Mutations in a minibinder against RNA pyrophosphohydrolase

The target was bacterial RNA pyrophosphohydrolase.

Target sequence: MTDETKSTLPYRPCVGVMLVNPHGLVFVGRRTDRQDTTEGRGDWWQMPQGGIDPGEAPDVAARRELYEETGVQSAELIGESRDWYHYDLPAELVGIAWKGRYCGQRQKWFVARFDGEESEIDLDGRPDHDAEFDAWQWVALETLPELIVPFKRDVYTRLVDEFAPLVQTLRS

Starting minibinder sequence: MSRRERVMARVEERIRGLPPEARPALLRRLRFLFDVAPDLPPDPEETREQHMRKFERLIDRLVEEELRRAAQ

In silico complex, binder last:
């Protein structure tokens, strides 16, 4: 596949959710399919994310993915990223992933304020879905780039920069 | 043993015949593909197992191509 062919494919639309508790801390989950990376073997922690279904509005997808991965329903969307964040597929995966339809992913990010009890968080409560996470924790916003798998670090750094003002208003 | 560990152990054994200078770059590239592949949602008609097996087959094909090129 040539570079010109790759550049004409669209990005697969996805969403992500920065779930924030009343102390201004951010929810991260540990992936069940833990993996080594180019920077070593380790556990990686990420915010909930997933694809937007055909015809689904991004904010609807954000609520659905949050629920599917964490069981959380008691959350209010209070912010949205200004633009889409993009991840390019490695060249070897173009034409193979997603039936060759996409050159990467583009993600719209939302900030959600958690208004529920922590007992609402249930990583295994959906019998028709494989669990995305096997552990969870609240972390400081600023630590996110150090916790995520390295190839997402640049995007997580930008997300922290964009949402820090909003998250700080929740800490008050 | 994780899927990544199993696949990469097999790859390391298969590439012992490559020039020593070629091995590190290939291994880095293949490990990077394993960083990305689990993060990609499967097609709607695919199970996650089928999704991951596609990437295993890609890994095997890339190794075979490198071995063929080195044999020229």
């Amino acid at each position: 596949m040539t570079d010109e062919t790759k550049s004409t494919l669209p990005y697969r639309p996805c969403v992500g959710v920065m779930l924030v508790n009343p102390h201004g801390l951010v929810f991260v989950g540990r992936r069940t399919d833990r993996q080594d990376t180019t920077e070593g073997r380790g556990d990686w922690w990420q915010m909930p994310q997933g694809g937007i279904d055909p015809g689904e509005a991004p904010d609807v997808a954000a609520r659905r993915e949050l629920y599917e991965e964490t069981g959380v329903q008691s959350a209010e969307l209070i912010g949205e990223s200004r633009d889409w964040y993009h991840y390019d597929l490695p060249a070897e995966l173009v034409g193979i992933a997603w039936k060759g339809r996409y050159c990467g992913q583009r993600q719209k990010w939302f900030v959600a304020r958690f208004d529920g009890e922590e007992s609402e968080i249930d990583l295994d409560g959906r019998p028709d879905h494989d669990a995305e996470f096997d552990a969870w924790q609240w972390v400081a916003l600023e630590t996110l780039p150090e916790l995520i798998v390295p190839f997402k670090r640049d995007v997580y750094t930008r997300l922290v920069d964009e949402f820090a003002p909003l998250v700080q208003t929740l800490r008050s | 043993m994780s899927r990544r560990e199993r696949v990469m152990a097999r790859v390391e054994e298969r590439i012992r015949g490559l020039p020593p200078e070629a091995r590190p770059a290939l291994l880095r590239r293949l490990r990077f593909l394993f960083d990305v592949a689990p993060d990609l949602p499967p097609d709607p008609e695919e199970t996650r197992e089928q999704h991951m097996r596609k990437f295993e087959r890609l890994i095997d094909r890339l190794v075979e191509e490198e071995l063929r090129r080195a044999a020229q």

All structures and outcomes described here were computed predictions, and none was measured in an experiment.

The first design carried R61Q, in binder helix 3, where the arginine had only grazed target I96. Predicted affinity was essentially unchanged, and the starting sequence remained the parent. The glutamine made no lasting contact, and binder D43 came away from target K99. The arginine probably contributed little to the interface.

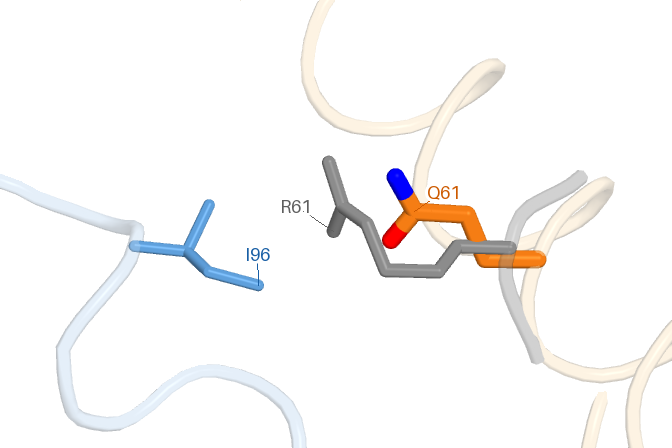
R61Q beside target I96, with the old side chain in gray, the new one in orange and target residues in blue. Throughout, dashed lines are the polar contacts of just the one model drawn; the discussion ignores those that don't recur across predictions.

F32H changed a helix 2 phenylalanine that lay against target P90 and F151. Predicted affinity increased, and this design became the parent. The histidine kept the P90 contact but not the one with F151, while binder K54 settled against target I96 and binder D43 left target K99. A smaller, more polar ring may have suited this spot, although the contacts did not clearly explain the gain.

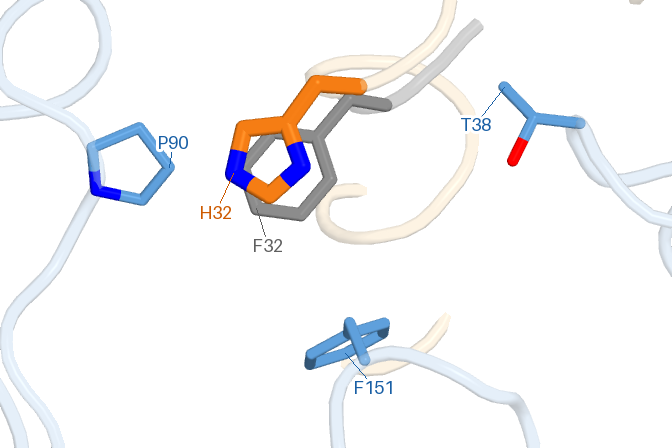
F32H with target T38, P90 and F151.

H32R then replaced that histidine, which rested on target P90. The design was a poorer predicted binder, so H32 stayed. The arginine still touched P90 and added a hydrogen bond to the backbone of target D88, but binder P41 lost its backbone hydrogen bond to target W98. A long, flexible side chain may have fitted less well than a compact ring.

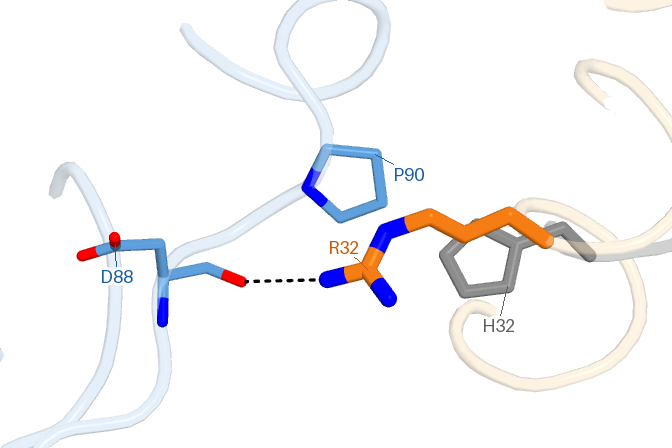
H32R with target D88 and P90.

Further along helix 2, D35P replaced an aspartate that leaned on target T37. Predicted affinity decreased sharply, and the binder could no longer be placed reliably on the target. Proline lacks the backbone amide hydrogen that a helix uses, so it may have distorted the main binding helix. Losing the aspartate itself could also have mattered.

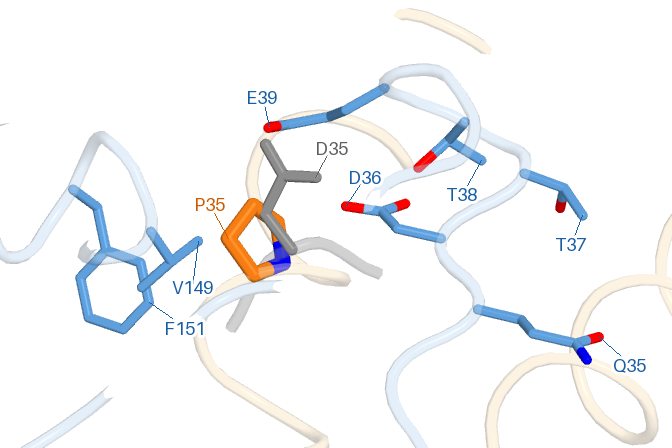
D35P with nearby target residues, including T37, V149 and F151.

L58N altered a helix 3 leucine in contact with target E92 and I96. This lowered predicted affinity. The asparagine retained only I96, binder K54 lost its contact with that residue, and binder P41 and D43 gave up interactions with target W98. A shorter, polar side chain probably covered the surface around I96 less well than leucine.

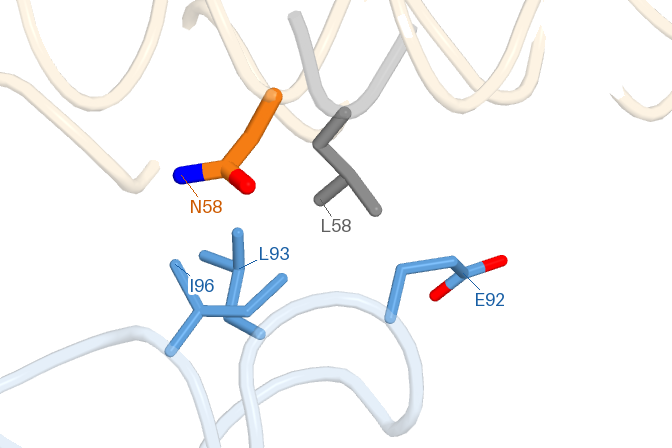
L58N with target E92, L93 and I96.

In the binder loop after helix 2, L40V changed a leucine that nestled against target L89 and W98. The result was a poorer predicted binder. The valine touched target A97 instead, and the binder shifted, with its D35 moving from target T37 to V149 and its D39 forming a hydrogen bond to target Y87. Valine was probably too short to reach the leucine's partners.

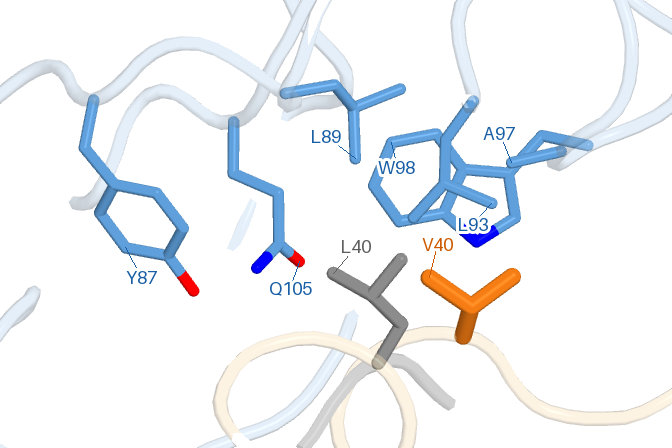
L40V among target residues including L89, A97 and W98.

L33I/D35V changed helix 2 where the leucine met target P90, E92 and L93 and the aspartate met target T37. There was a large decrease in predicted affinity, and no dependable binding arrangement emerged. Both new residues branch at the beta carbon, which tends to disfavor a helix and might explain the loss, but their effects could not be separated.

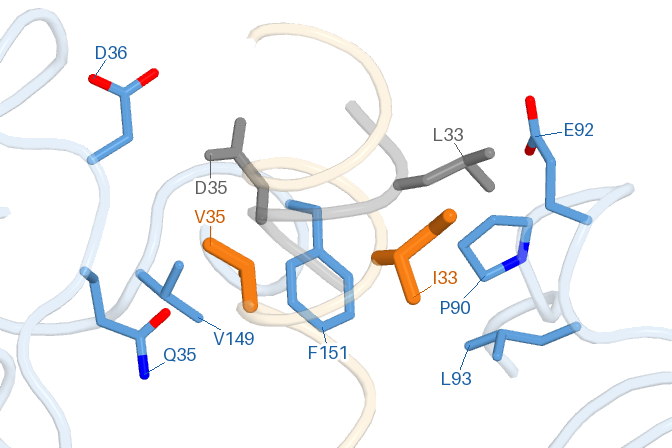
L33I/D35V with target residues including P90, E92, L93, V149 and F151.

L33Y/D39E replaced the same leucine, on target P90, E92 and L93, together with a helix 2 aspartate that formed salt bridges to target R31 and K152 and touched F151. This was a far poorer predicted binder, and its position on the target was uncertain. Tyrosine may have been too bulky, or glutamate may have held the same charge too far out. Neither mutation was tried alone.

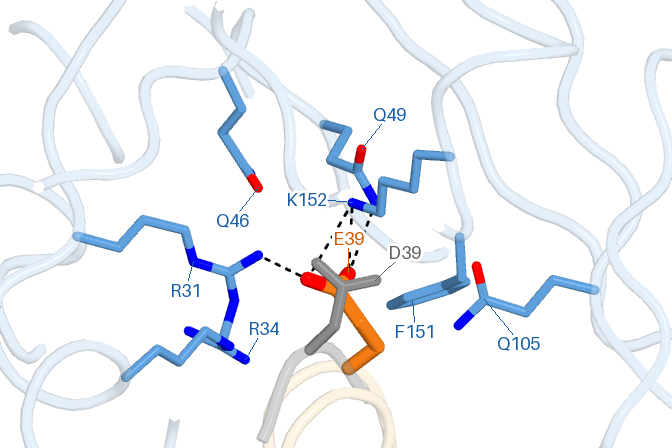
D39E with target residues including R31, F151 and K152.

L40F put an aromatic ring in place of the loop leucine that contacted target L89 and W98. Predicted affinity decreased. The phenylalanine reached target Y87, L89, A97, G104 and Q105 but lost W98, and the binder moved, gaining a salt bridge from its R31 to target E39. The broader contact apparently did not compensate for leaving W98 and the parent's position.

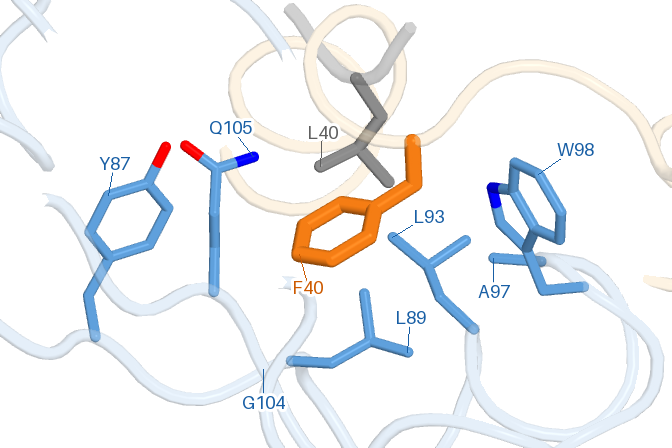
L40F among target residues including Y87, L89, A97, W98 and Q105.

Near the binder's N terminus, S2W replaced a serine that was hydrogen-bonded to target D36. The design was a poorer predicted binder than the parent, and its placement was too uncertain to assign contacts. Exchanging a small polar group for a large ring beside an acidic residue may have been unfavorable.

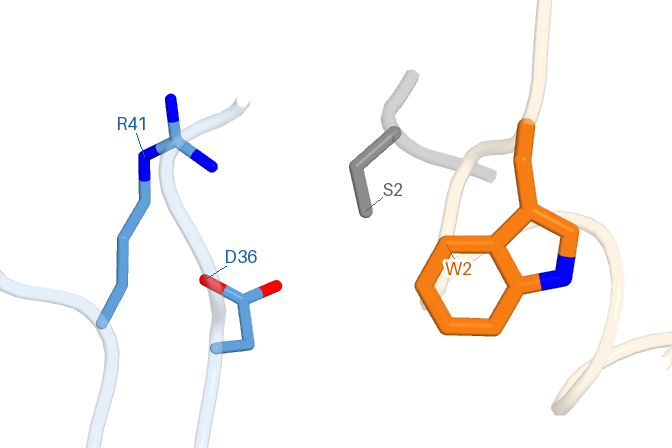
S2W laid onto the parent's pose, with target D36 and R41.

K54R exchanged one basic residue for another in helix 3, where the lysine lay along target I96. Predicted affinity went down, and the complex could not be modelled with confidence. The broad guanidinium group may have fitted beside I96 less well than lysine, but there were no reliable contacts to support that reading.

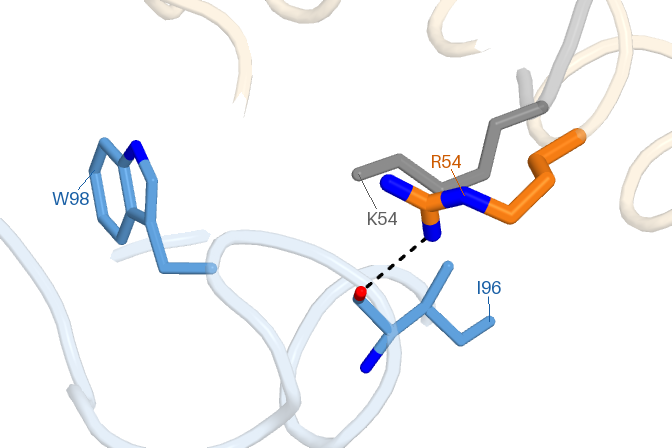
K54R with target I96 and W98.

L40M substituted a flexible, unbranched side chain for the loop leucine on target L89 and W98. Predicted affinity decreased, even though methionine kept both partners and added target L93 and A97. The contacts did not account for this result, though the cost of ordering a more flexible chain was one possibility.

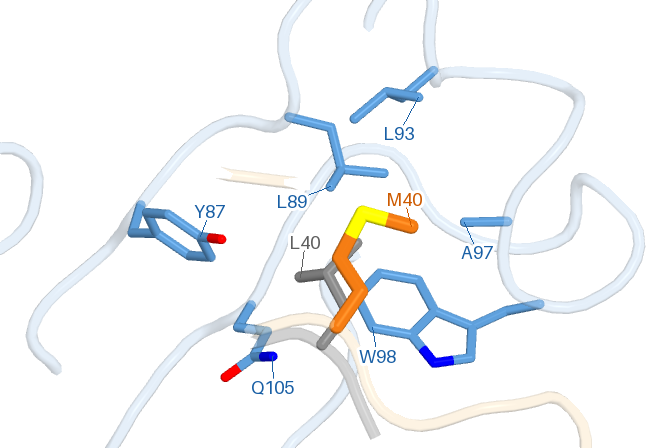
L40M with target residues including L89, L93, A97 and W98.

P38E, near the end of helix 2, replaced a proline that touched target Q35 and made a backbone hydrogen bond to target R31. The design was a better predicted binder and became the parent, now carrying F32H/P38E. The glutamate sat near the like charge of target D36, which could hardly explain the gain. Elsewhere, binder H32 moved from target P90 to F151, binder D35 moved from target T37 to V149, and binder P41 lost its hydrogen bond to target W98. Removing the proline may have let the helix settle better against V149 and F151.

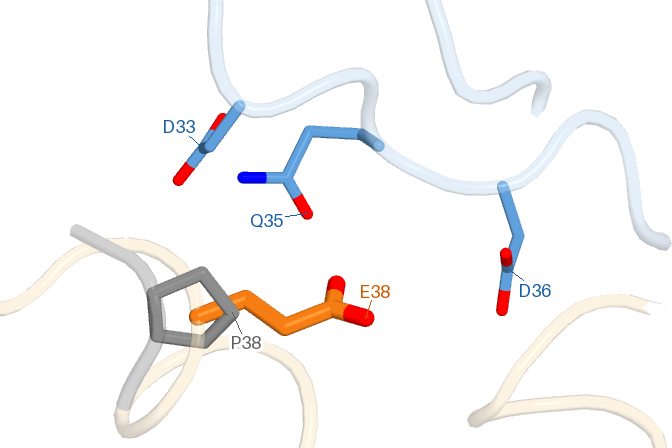
P38E with target D33, Q35 and D36.

On this parent, L40E introduced a charge where the loop leucine still met target L89 and W98. Predicted affinity fell. The glutamate held only W98, although binder H32 regained target P90 and binder D43 formed a salt bridge to target R101. A carboxylate probably suited this nonpolar site poorly. Together with the valine, phenylalanine and methionine results, this suggested that leucine's shape mattered as well as its hydrophobicity.

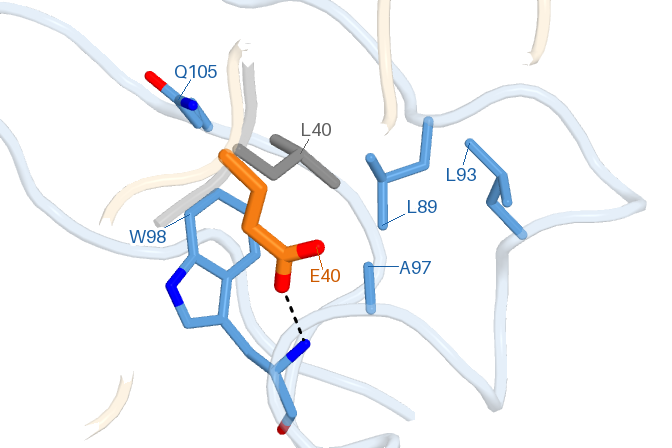
L40E with target residues including L89 and W98.

A22V/P41A changed a helix 2 alanine with no persistent target contact and a loop proline that only brushed target R12 and W98. Predicted affinity increased, and both mutations were carried into the new parent. V22 remained out of contact, while the A41 backbone formed a hydrogen bond to target W98. Binder E38 gained a backbone hydrogen bond to target R31 and binder F55 met target A97, though binder R48 approached the like-charged target R34. A less constrained loop may have fitted W98 better, but an indirect effect of V22 could not be excluded.

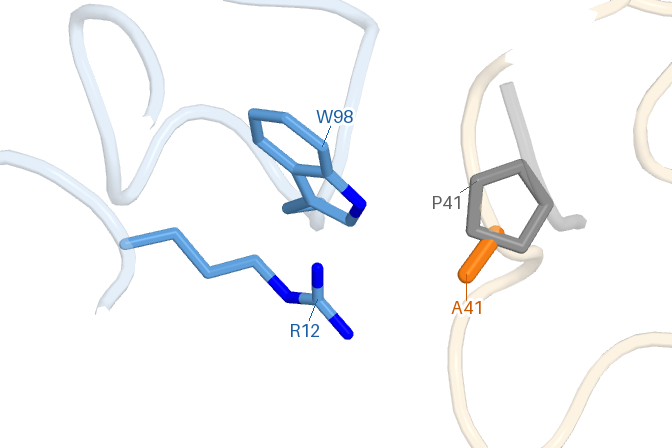
P41A with target R12 and W98.

E5G removed a helix 1 side chain that made only glancing contact with target G40. Predicted affinity stayed about level, and the parent was kept. The glycine had no stable contact. Binder S2 gained a hydrogen bond to the backbone of target Q35, and binder E38 paired with target R34 while nearing the like-charged D33. These changes may have offset one another or simply mattered little.

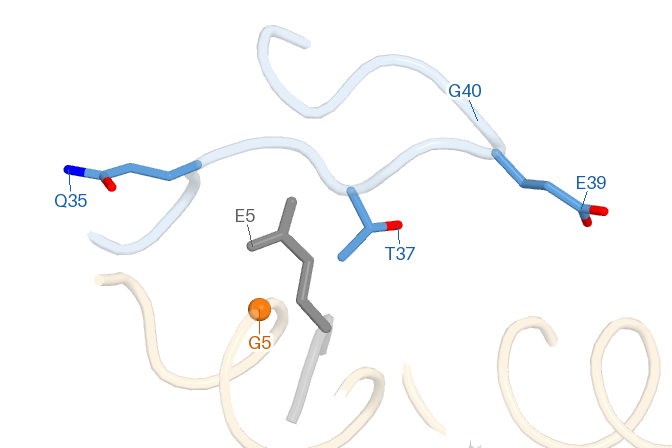
E5G with target Q35, T37, E39 and G40.

L62M replaced a helix 3 leucine that scarcely reached target E92. There was no appreciable change in predicted affinity, and the mutation was not retained. Methionine made fuller contact with E92, but packing at this edge of the interface seemed to add little.

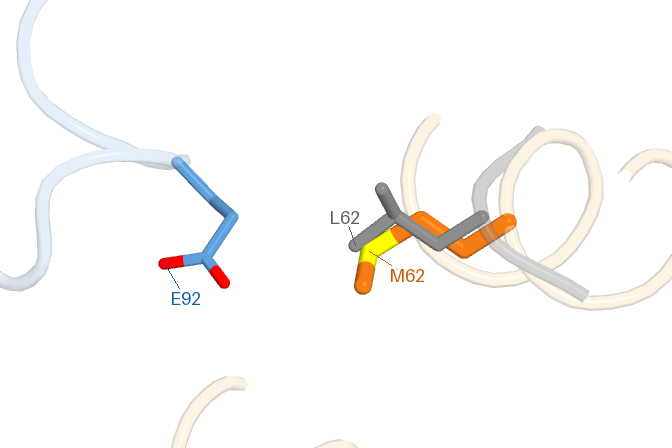
L62M beside target E92.

L33M/D43N altered the helix 2 leucine on target P90, E92 and L93, along with a loop aspartate that touched target W98 and K99 and hydrogen-bonded to the K99 backbone. The pair gave a poorer predicted binder. M33 lost L93, and N43 kept only its packing against K99. Binder E38, A41 and K54 also lost their hydrogen bonds to target R31, W98 and I96, respectively. Either mutation could have caused this wider loosening.

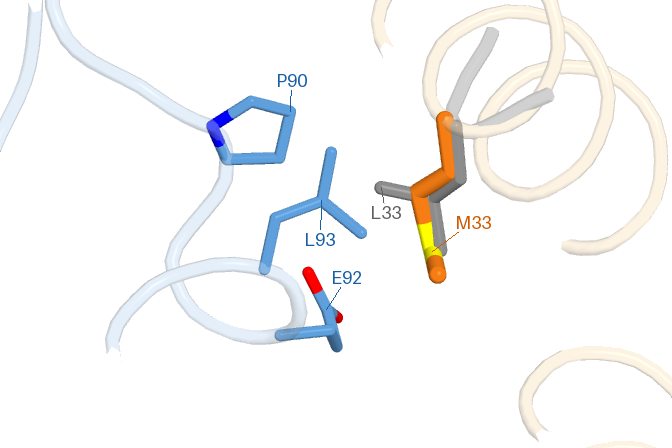
L33M with target P90, E92 and L93.

The best design overall carried A22V/F32H/P38E/P41A. It was a far better predicted binder than the starting sequence, and its interface was modelled with confidence.

Final sequence: MSRRERVMARVEERIRGLPPEVRPALLRRLRHLFDVAEDLAPDPEETREQHMRKFERLIDRLVEEELRRAAQ

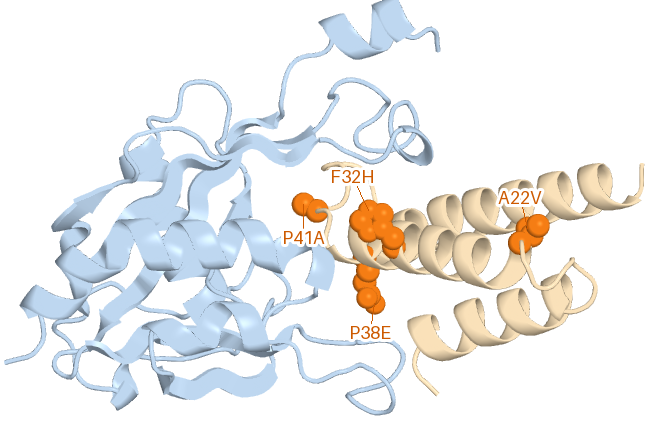
The whole final complex, with the target in pale blue, the binder in pale orange and the side chains of A22V/F32H/P38E/P41A as orange spheres.

Taken together, the predictions favored a binder that covered the target stretch from L89 to W98 with closely fitting nonpolar side chains. Binder L33 and V36 lay on target P90 and L93, binder F55 and L58 gathered around target I96, and binder L40 met target L89 and W98. Leucine outperformed every alternative tried at position 40 and did better than asparagine at 58, while the evidence for L33 came only from paired mutations. Beside target V149 and F151, the favored binder residues were a compact histidine at 32 and aspartate at 35.

Polar contacts surrounded this core in the best model. Acidic binder residues faced basic target residues, with D39 on R31 and K152, E38 on R41 and E45 on K99. Hydrogen bonds involving the backbone tied binder A41, D43 and K54 to target W98, K99 and I96. The predictions favored glutamate over proline at binder position 38 and, in combination with A22V, alanine over proline at 41. They disfavored proline at 35, the L33I/D35V, L33Y/D39E and L33M/D43N pairs, arginine at 32 or 54, and tryptophan at 2, and were largely indifferent to the mutations tried at the peripheral positions 5, 61 and 62.